Antibody Fv mutations against small nuclear ribonucleoprotein Sm D2

Target, Sm D2 from saccharomyceta: MDAPDYEFSQGPLRLLATAVQQDKKVLVSLRNTHKLVASVKAFDKHCNMVLENVKEFWYDGEDGNKALRERYTAKMFLRGDSVVLVLHHE

Starting Fv, with heavy chain (HC) and light chain (LC) each numbered sequentially: VH: EVHLVESGGGLVQPGRSLRLSCAASGFTFDDANMHWVRQAPGKGLEWVSDIEPGSPFTGYADSVKGRFTVSRDNAKNSLYLQMNSLRGEDTAIYYCAKEPEFSTGFFLRAMDVWGQGTTVTVSS VL: DIQMTQSPILLSASVGDRVTITCRASQSVDDDVNWYQQRTNGSPRLLIYAASNLQSGVPSRFSGSGSGTDFTLTINSLQPDDEADYYCQQTEDILSWTFGAGTRLEIK

This is the structural model for those sequences.
Amino acid sequence: MDAPDYEFSQGPLRLLATAVQQDKKVLVSLRNTHKLVASVKAFDKHCNMVLENVKEFWYDGEDGNKALRERYTAKMFLRGDSVVLVLHHE
Amino acid sequence: EVHLVESGGGLVQPGRSLRLSCAASGFTFDDANMHWVRQAPGKGLEWVSDIEPGSPFTGYADSVKGRFTVSRDNAKNSLYLQMNSLRGEDTAIYYCAKEPEFSTGFFLRAMDVWGQGTTVTVSS
Amino acid sequence: DIQMTQSPILLSASVGDRVTITCRASQSVDDDVNWYQQRTNGSPRLLIYAASNLQSGVPSRFSGSGSGTDFTLTINSLQPDDEADYYCQQTEDILSWTFGAGTRLEIK
């Protein structure tokens, strides 16, 4: 691990590093409005992520008739350019 | 051992199509990003395309966008490049290359293993 | 697109020499630069990743340095097998993965 530690003191890289170190799940909001709850296996400086045990969810439909949809994916490579925000999931 | 073996090159006329294959062994294919890189005769290296594990996330150089399609079959440990509307400037050795299998934590981007290449010649 | 400018294009040196190849990016690429070796009729081989990290199995006489726009590959105590073409590559813009045009190293 050759990246400087201080680059991980702020922003999503700090959250991802902490999630890996502490085995915490993350909540990821995507540009397509979907949400992910997953374990982080790996990440790079662009917030590209290798995620495991991914629960993806989104709402489908309109005008108060929205249905919650879910999908499980065991492993996912998530491109950082699709990410709106990352949070630790409690 | 890790091996990448390209095949499918040959002599084709401009405007025609060709499909390249890369057979992978010795690593967990589904844990590695894969690349195509080409080298025209007497010239340097040019990145062509990449594909992440768990498709369909793909990237293309502007020079091939719309004409080339990368794909992978993780069950067969194989990477493919469909090349349509070939031009003289596509004449090159085409290399298959991999990034390191993902490890836990922070990872860096590099092409750590390359195949021997397959030659494509586009000529009238 | 990020342009990667290598110099020199051609370098001639003797066994035992210390040589330096440079690569200049058209904009900052942080430390996202790799170096590759390609011997005649061979495939590229990764030498250095993230500007300064030596790839496993690469002799310690190879080293890399730099950040931002200016990068160097240094070979201490040249060996006959080091005769090759050398390429830098930026990976900061993962939509282009631009290589330098290459430096040919010839051993006298």

All structures and effects described here were predicted, and none was measured.

Round 1. HC Arg109 to Lys, in CDR-H3, was far inferior to the starting parent by the score. The arginine had formed a salt bridge with target Asp44, and the variant could not be placed reliably on the target. Lysine keeps the charge, so the longer reach and multiple hydrogen-bond donors of arginine may have mattered.

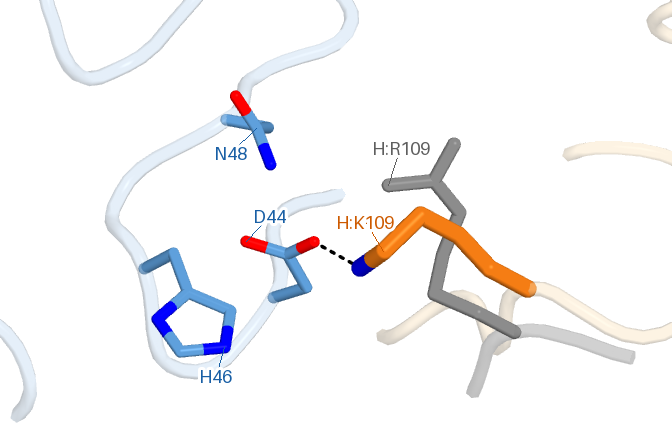
HC Arg109 to Lys near target Asp44, His46 and Asn48, with the old side chain gray, the new one orange and target residues blue. The close-ups each come from a single predicted structure, whose polar contacts are dashed; the discussion ignores those that don't recur across predictions.

Round 2. HC Asp31 to Gly (CDR-H1) and HC Gly105 to Arg (CDR-H3) together scored as inferior. In the parent, Asp31 paired with target Lys75, while Gly105 made backbone-to-backbone hydrogen bonds with target Lys41 and Phe43. No dependable pose emerged. Losing the charge pair or crowding the closely paired backbones could each have been responsible.

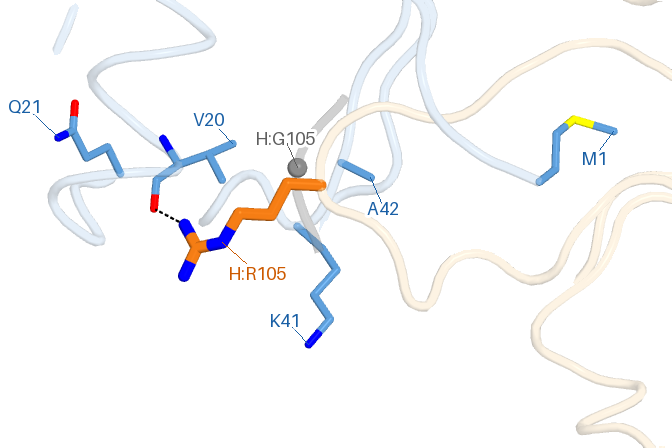
HC Gly105 to Arg, with target Met1, Val20, Gln21, Lys41 and Ala42.

Round 3. HC Glu52 to Asn, in CDR-H2, left the score about level. Asparagine still lay against target Phe77 but lacked the glutamate's salt bridge to target Arg79, which suggested that this bridge was dispensable. The parent was retained.

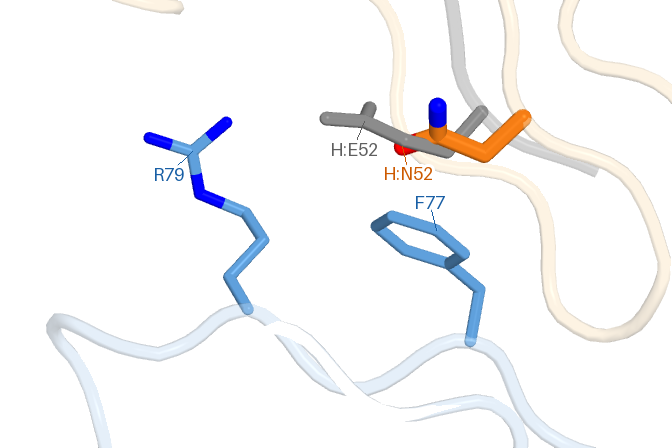
HC Glu52 to Asn beside target Phe77 and Arg79.

Round 4. Combining HC Asp31 to Gly with HC Ser103 to Asn (CDR-H3) gave a design inferior by the score. Ser103 had only grazed target Lys41 and Ala42, and the variant's pose was uncertain. Removal of the acid facing target Lys75 was shared with round 2, making it a plausible cause, though it was never tested alone.

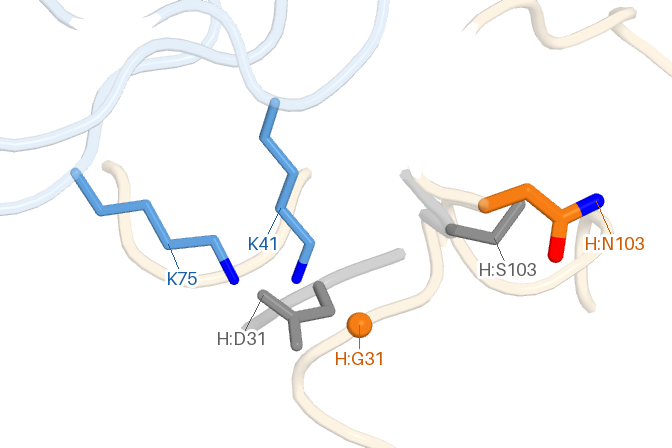
HC Asp31 to Gly and HC Ser103 to Asn, with target Lys41 and Lys75.

Round 5. HC Arg109 to Val with LC Leu95 to Phe (CDR-L3) was far inferior by the score. Leu95 had made only marginal contact with target Arg79, whereas valine at HC 109 could not replace the salt bridge to target Asp44. The model found no convincing pose. This agreed with round 1, although the larger LC side chain may also have contributed.

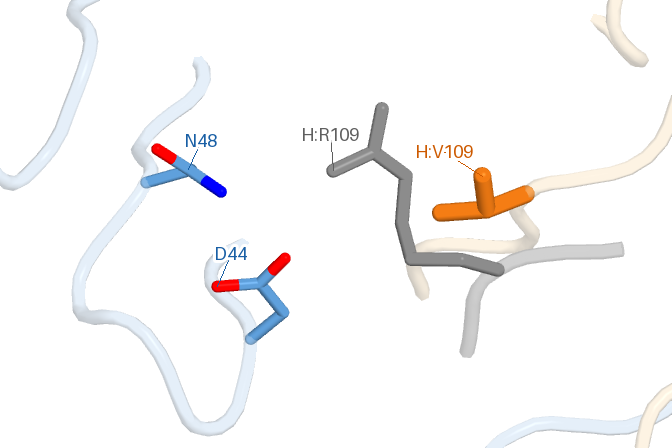
HC Arg109 to Val near target Asp44 and Asn48.

Round 6. HC Phe106 to Trp and HC Phe107 to Pro, both in CDR-H3, produced a far inferior score. Phe106 had rested against target Ala3, Phe8, Phe43, Asp44 and Lys45. Phe107 had covered target Ala42, Phe43, Asp44 and Phe77, and its backbone hydrogen-bonded to that of Phe43. The variant had no reliable placement. Proline lacks both the aromatic ring and the backbone NH, and tryptophan may have been too bulky, but the two effects could not be separated.

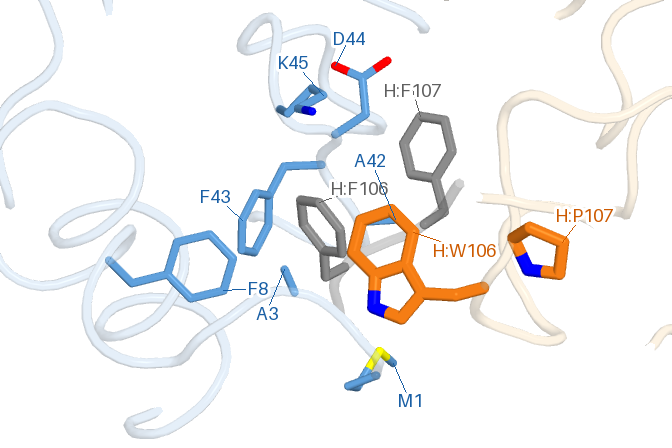
HC Phe106 to Trp and HC Phe107 to Pro, laid onto the parent's pose, with target Met1, Ala3, Phe8 and Ala42 through Lys45.

Round 7. HC Glu52 to Ser, HC Leu108 to Asp (CDR-H3) and LC Glu92 to Tyr (CDR-L3) were jointly inferior by the score. Ser52 kept the contact with target Phe77 without bridging to Arg79, and Tyr92 settled against target His46, which the glutamate had only brushed. Leu108 had lain just within reach of target Asp2, but Asp108 held no stable contact, possibly because like charges repelled. Two other salt bridges disappeared: HC Arg109 to target Asp44, and LC Asp30 to target Lys45.

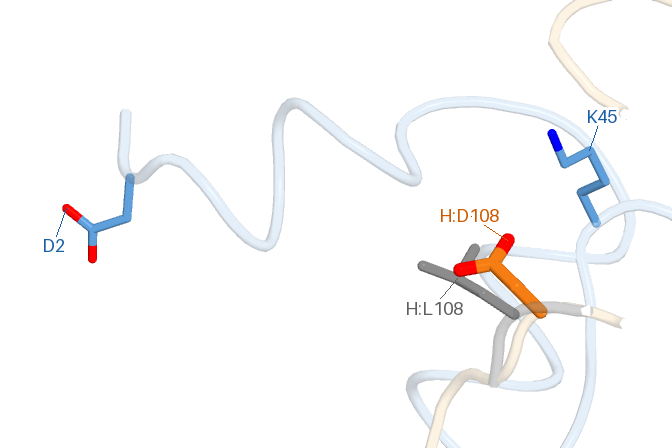
HC Leu108 to Asp, with target Asp2 and Lys45.

Round 8. With HC Pro53 to Lys (CDR-H2) and HC Gly105 to Gln, the design was far inferior by the score. Pro53 had lightly touched target Phe77, and the variant could not be positioned with confidence. As in round 2, a side chain at HC 105 may have obstructed backbone pairing with target Lys41 and Phe43, though a second mutation was again present.

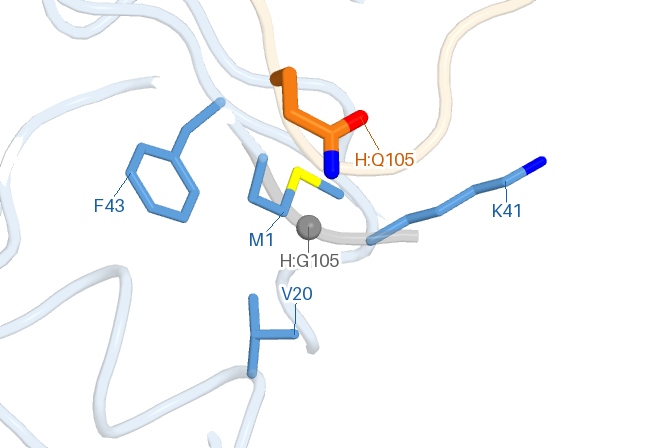
HC Gly105 to Gln, laid onto the parent's pose, with target Met1, Val20, Lys41 and Phe43.

Round 9. HC Thr104 to Arg, in CDR-H3, was superior by the score and became the parent. Threonine had scarcely reached target Val20 and Lys41. Arginine lay against the helical Val20, hydrogen-bonded to its backbone and formed a salt bridge with target Asp23. A long, basic side chain apparently suited this patch, which a short one had left mostly unused.

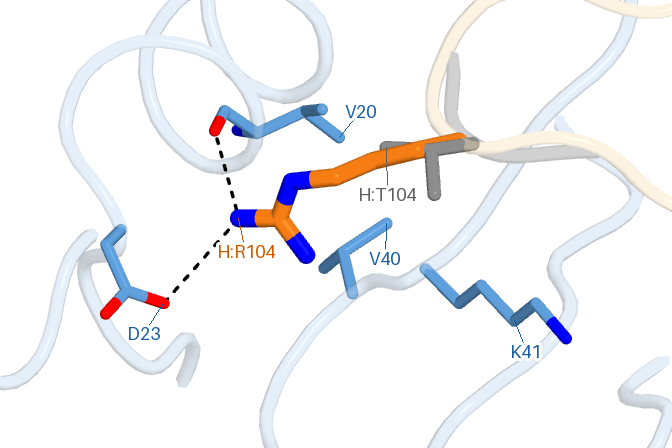
HC Thr104 to Arg among target Val20, Asp23, Val40 and Lys41.

Round 10. HC Arg109 to Gly scored as far inferior to the new parent. The salt bridge to target Asp44 vanished and the pose moved. HC Asn33 gained contact with target Phe77, and HC Asp50 and Glu52 with target Arg79, but HC Asp30 lost its bonds to target Lys75 and HC Asp31 its bridge to target Lys41. Arginine at HC 109 thus seemed to help set the orientation of the whole Fv.

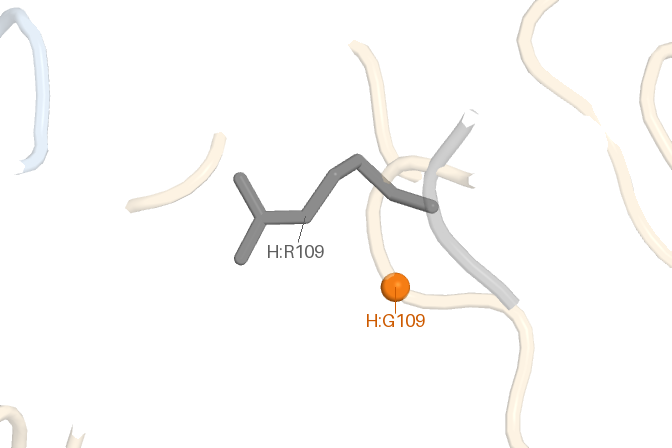
HC Arg109 to Gly, with the parent laid onto the variant's pose and no target residue near enough to draw.

Round 11. HC Glu52 to Ser, HC Phe57 to Tyr (CDR-H2) and LC Ile94 to Gln (CDR-L3) together proved superior by the score, and all were carried forward. Ser52 stayed against target Phe77 without the Arg79 bridge, and Tyr57 lay against target Arg79 as phenylalanine had. Ile94 had simply rested on Arg79, whereas Gln94 hydrogen-bonded to target Asn48 and, through its own backbone, to Arg79. LC Asp32 and Glu92 also gained hydrogen bonds to target His46. This added polar bonding may explain the gain, but no mutation was isolated.

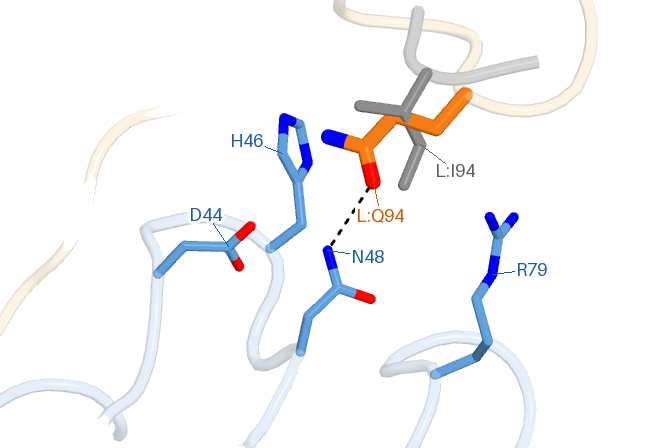
LC Ile94 to Gln, with target Asp44, His46, Asn48 and Arg79.

Round 12. HC Tyr57 to Arg plus LC Asp32 to Pro (CDR-L1) was inferior by the score. Arg57 still touched target Arg79 but brought two positive charges together. Pro32 gave up the aspartate's packing and salt bridge with target Lys45 and its hydrogen bond to target His46. LC Asp30 gained a backbone hydrogen bond to Lys45, while the links from HC Arg109 to target Asp44 and LC Glu92 to His46 were lost. Both mutations appeared ill suited to these basic target loops.

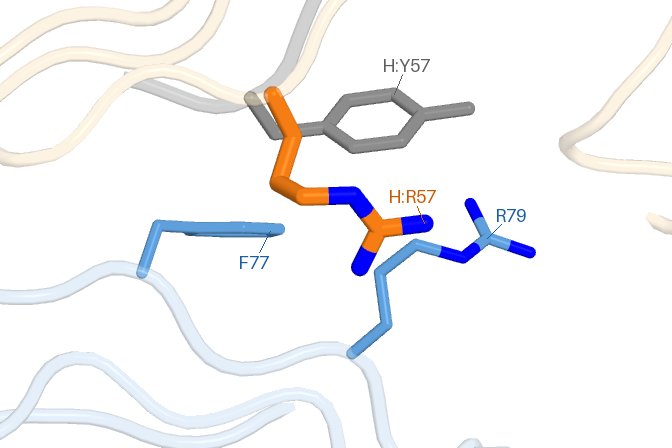
HC Tyr57 to Arg beside target Phe77 and Arg79.

Round 13. HC Phe102 to Ile and HC Ser103 to Lys, in CDR-H3, gave a superior score, and this design became the parent. Isoleucine preserved the hydrophobic contact with target Val50 and Phe77, and its backbone added a hydrogen bond to target Lys41. Lys103, like the serine, only skimmed target Lys41 and Ala42. The smaller residue at 102 may have let the loop settle closer, although the credit belonged to the pair.

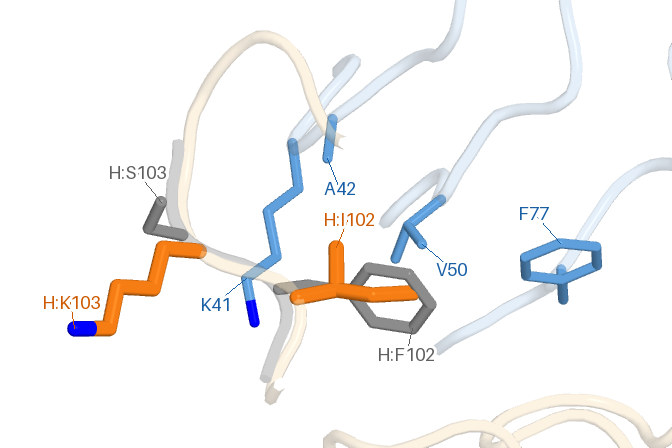
HC Phe102 to Ile and HC Ser103 to Lys, with target Lys41, Ala42, Val50 and Phe77.

Round 14. HC Asn33 to Ile (CDR-H1), HC Leu108 to Asp and LC Tyr49 to Arg (framework) came out inferior by the score. Ile33 kept the contact with target Phe77. Leu108 had covered target Ala3 and Pro4, while Tyr49 had lain against target Met1 and Asp2 and hydrogen-bonded to the Asp2 backbone. Neither charged replacement held a lasting contact. HC Pro100 also lost target Met1, HC Ser55 lost target Met76, and HC Asp30 lost its backbone bond to target Lys75. The target's N-terminal segment seemed to prefer nonpolar or aromatic partners, consistent with round 7.

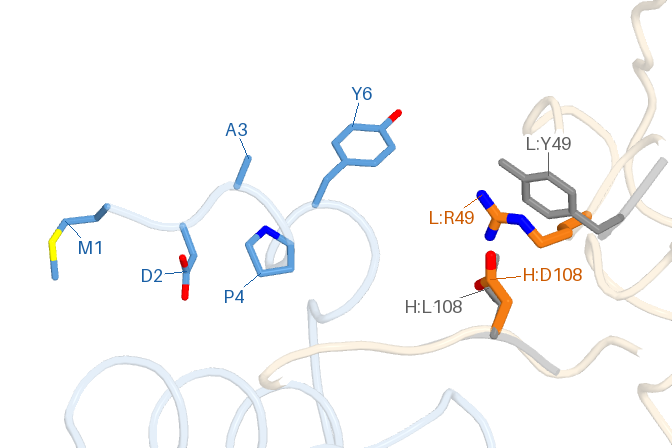
HC Leu108 to Asp and LC Tyr49 to Arg, with target Met1 through Pro4 and Tyr6.

Round 15. HC Pro56 to Asp, in CDR-H2, scored about the same as the parent and was not kept. Proline had made no stable contact, whereas aspartate touched target Phe77 and hydrogen-bonded to its backbone. Possibly offsetting this, the HC Asp30 backbone bond to target Lys75, the HC Ser55 contact with target Met76 and the HC Arg109 bridge to target Asp44 were lost. That bridge alone therefore may not explain the sensitivity of HC 109.

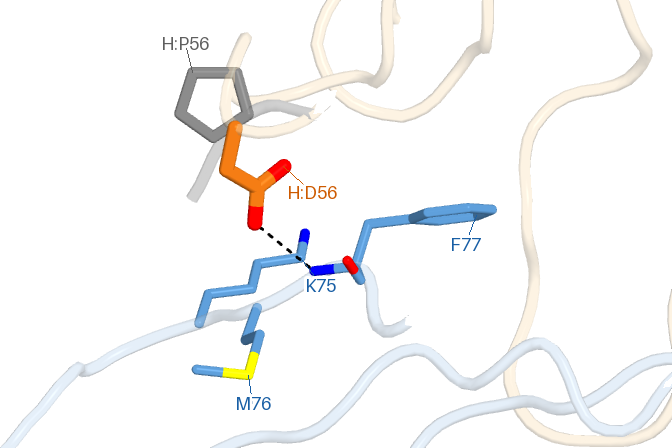
HC Pro56 to Asp near target Lys75, Met76 and Phe77.

Round 16. LC Asp31 to Leu, in CDR-L1, made little difference to the score, and the parent stood. Aspartate had hydrogen-bonded to target Tyr6 and paired with target Lys45, while leucine only brushed Lys45. The neighboring LC Asp30 and Asp32 probably supplied enough negative charge.

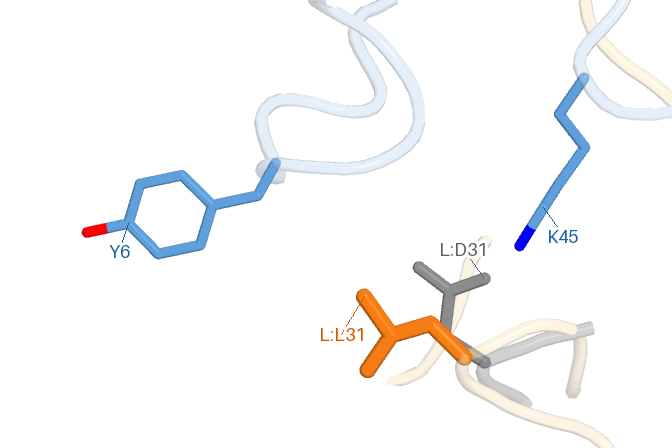
LC Asp31 to Leu beside target Tyr6 and Lys45.

The best design came from round 13 and was far superior to the start by the score, with a confidently predicted interface. It carried HC Ser52, Tyr57, Ile102, Lys103 and Arg104, and LC Gln94.

Final sequence: VH: EVHLVESGGGLVQPGRSLRLSCAASGFTFDDANMHWVRQAPGKGLEWVSDISPGSPYTGYADSVKGRFTVSRDNAKNSLYLQMNSLRGEDTAIYYCAKEPEIKRGFFLRAMDVWGQGTTVTVSS VL: DIQMTQSPILLSASVGDRVTITCRASQSVDDDVNWYQQRTNGSPRLLIYAASNLQSGVPSRFSGSGSGTDFTLTINSLQPDDEADYYCQQTEDQLSWTFGAGTRLEIK

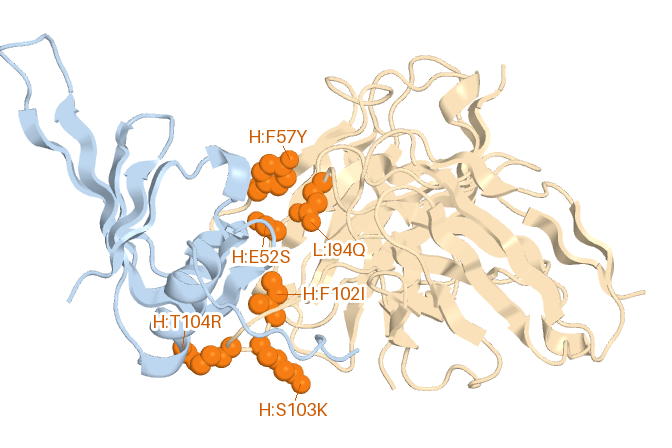
The final complex, with the target pale blue, the Fv pale orange and side chains that differ from the start as orange spheres.

Overall, the predictions favored a CDR-H3 that paired its backbone with target Lys41 and Phe43, using glycine at HC 105 and phenylalanine at HC 106 and 107. They favored a hydrophobic residue at HC 102 over target Val50 and Phe77, and arginine at HC 109 opposite target Asp44. Arginine also suited HC 104, although in the final model it kept only its packing against target Val20.

Around that core, the preferred designs placed acids at HC 30 and 31 toward target Lys75 and Lys41, and in CDR-L1 toward target Lys45, where LC Asp31 could be spared. They had an aromatic ring at HC 57 against target Arg79, glutamine at LC 94 toward target Asn48, and HC Leu108 and LC Tyr49 over the target's N-terminus. HC 52 needed no charge.

The predictions disfavored replacing HC Arg109, even with lysine. On the weaker evidence of combined mutations, they also argued against side chains at HC 105, glycine at HC 31, proline at HC 107 or LC 32, aspartate at HC 108, and arginine at HC 57 or LC 49.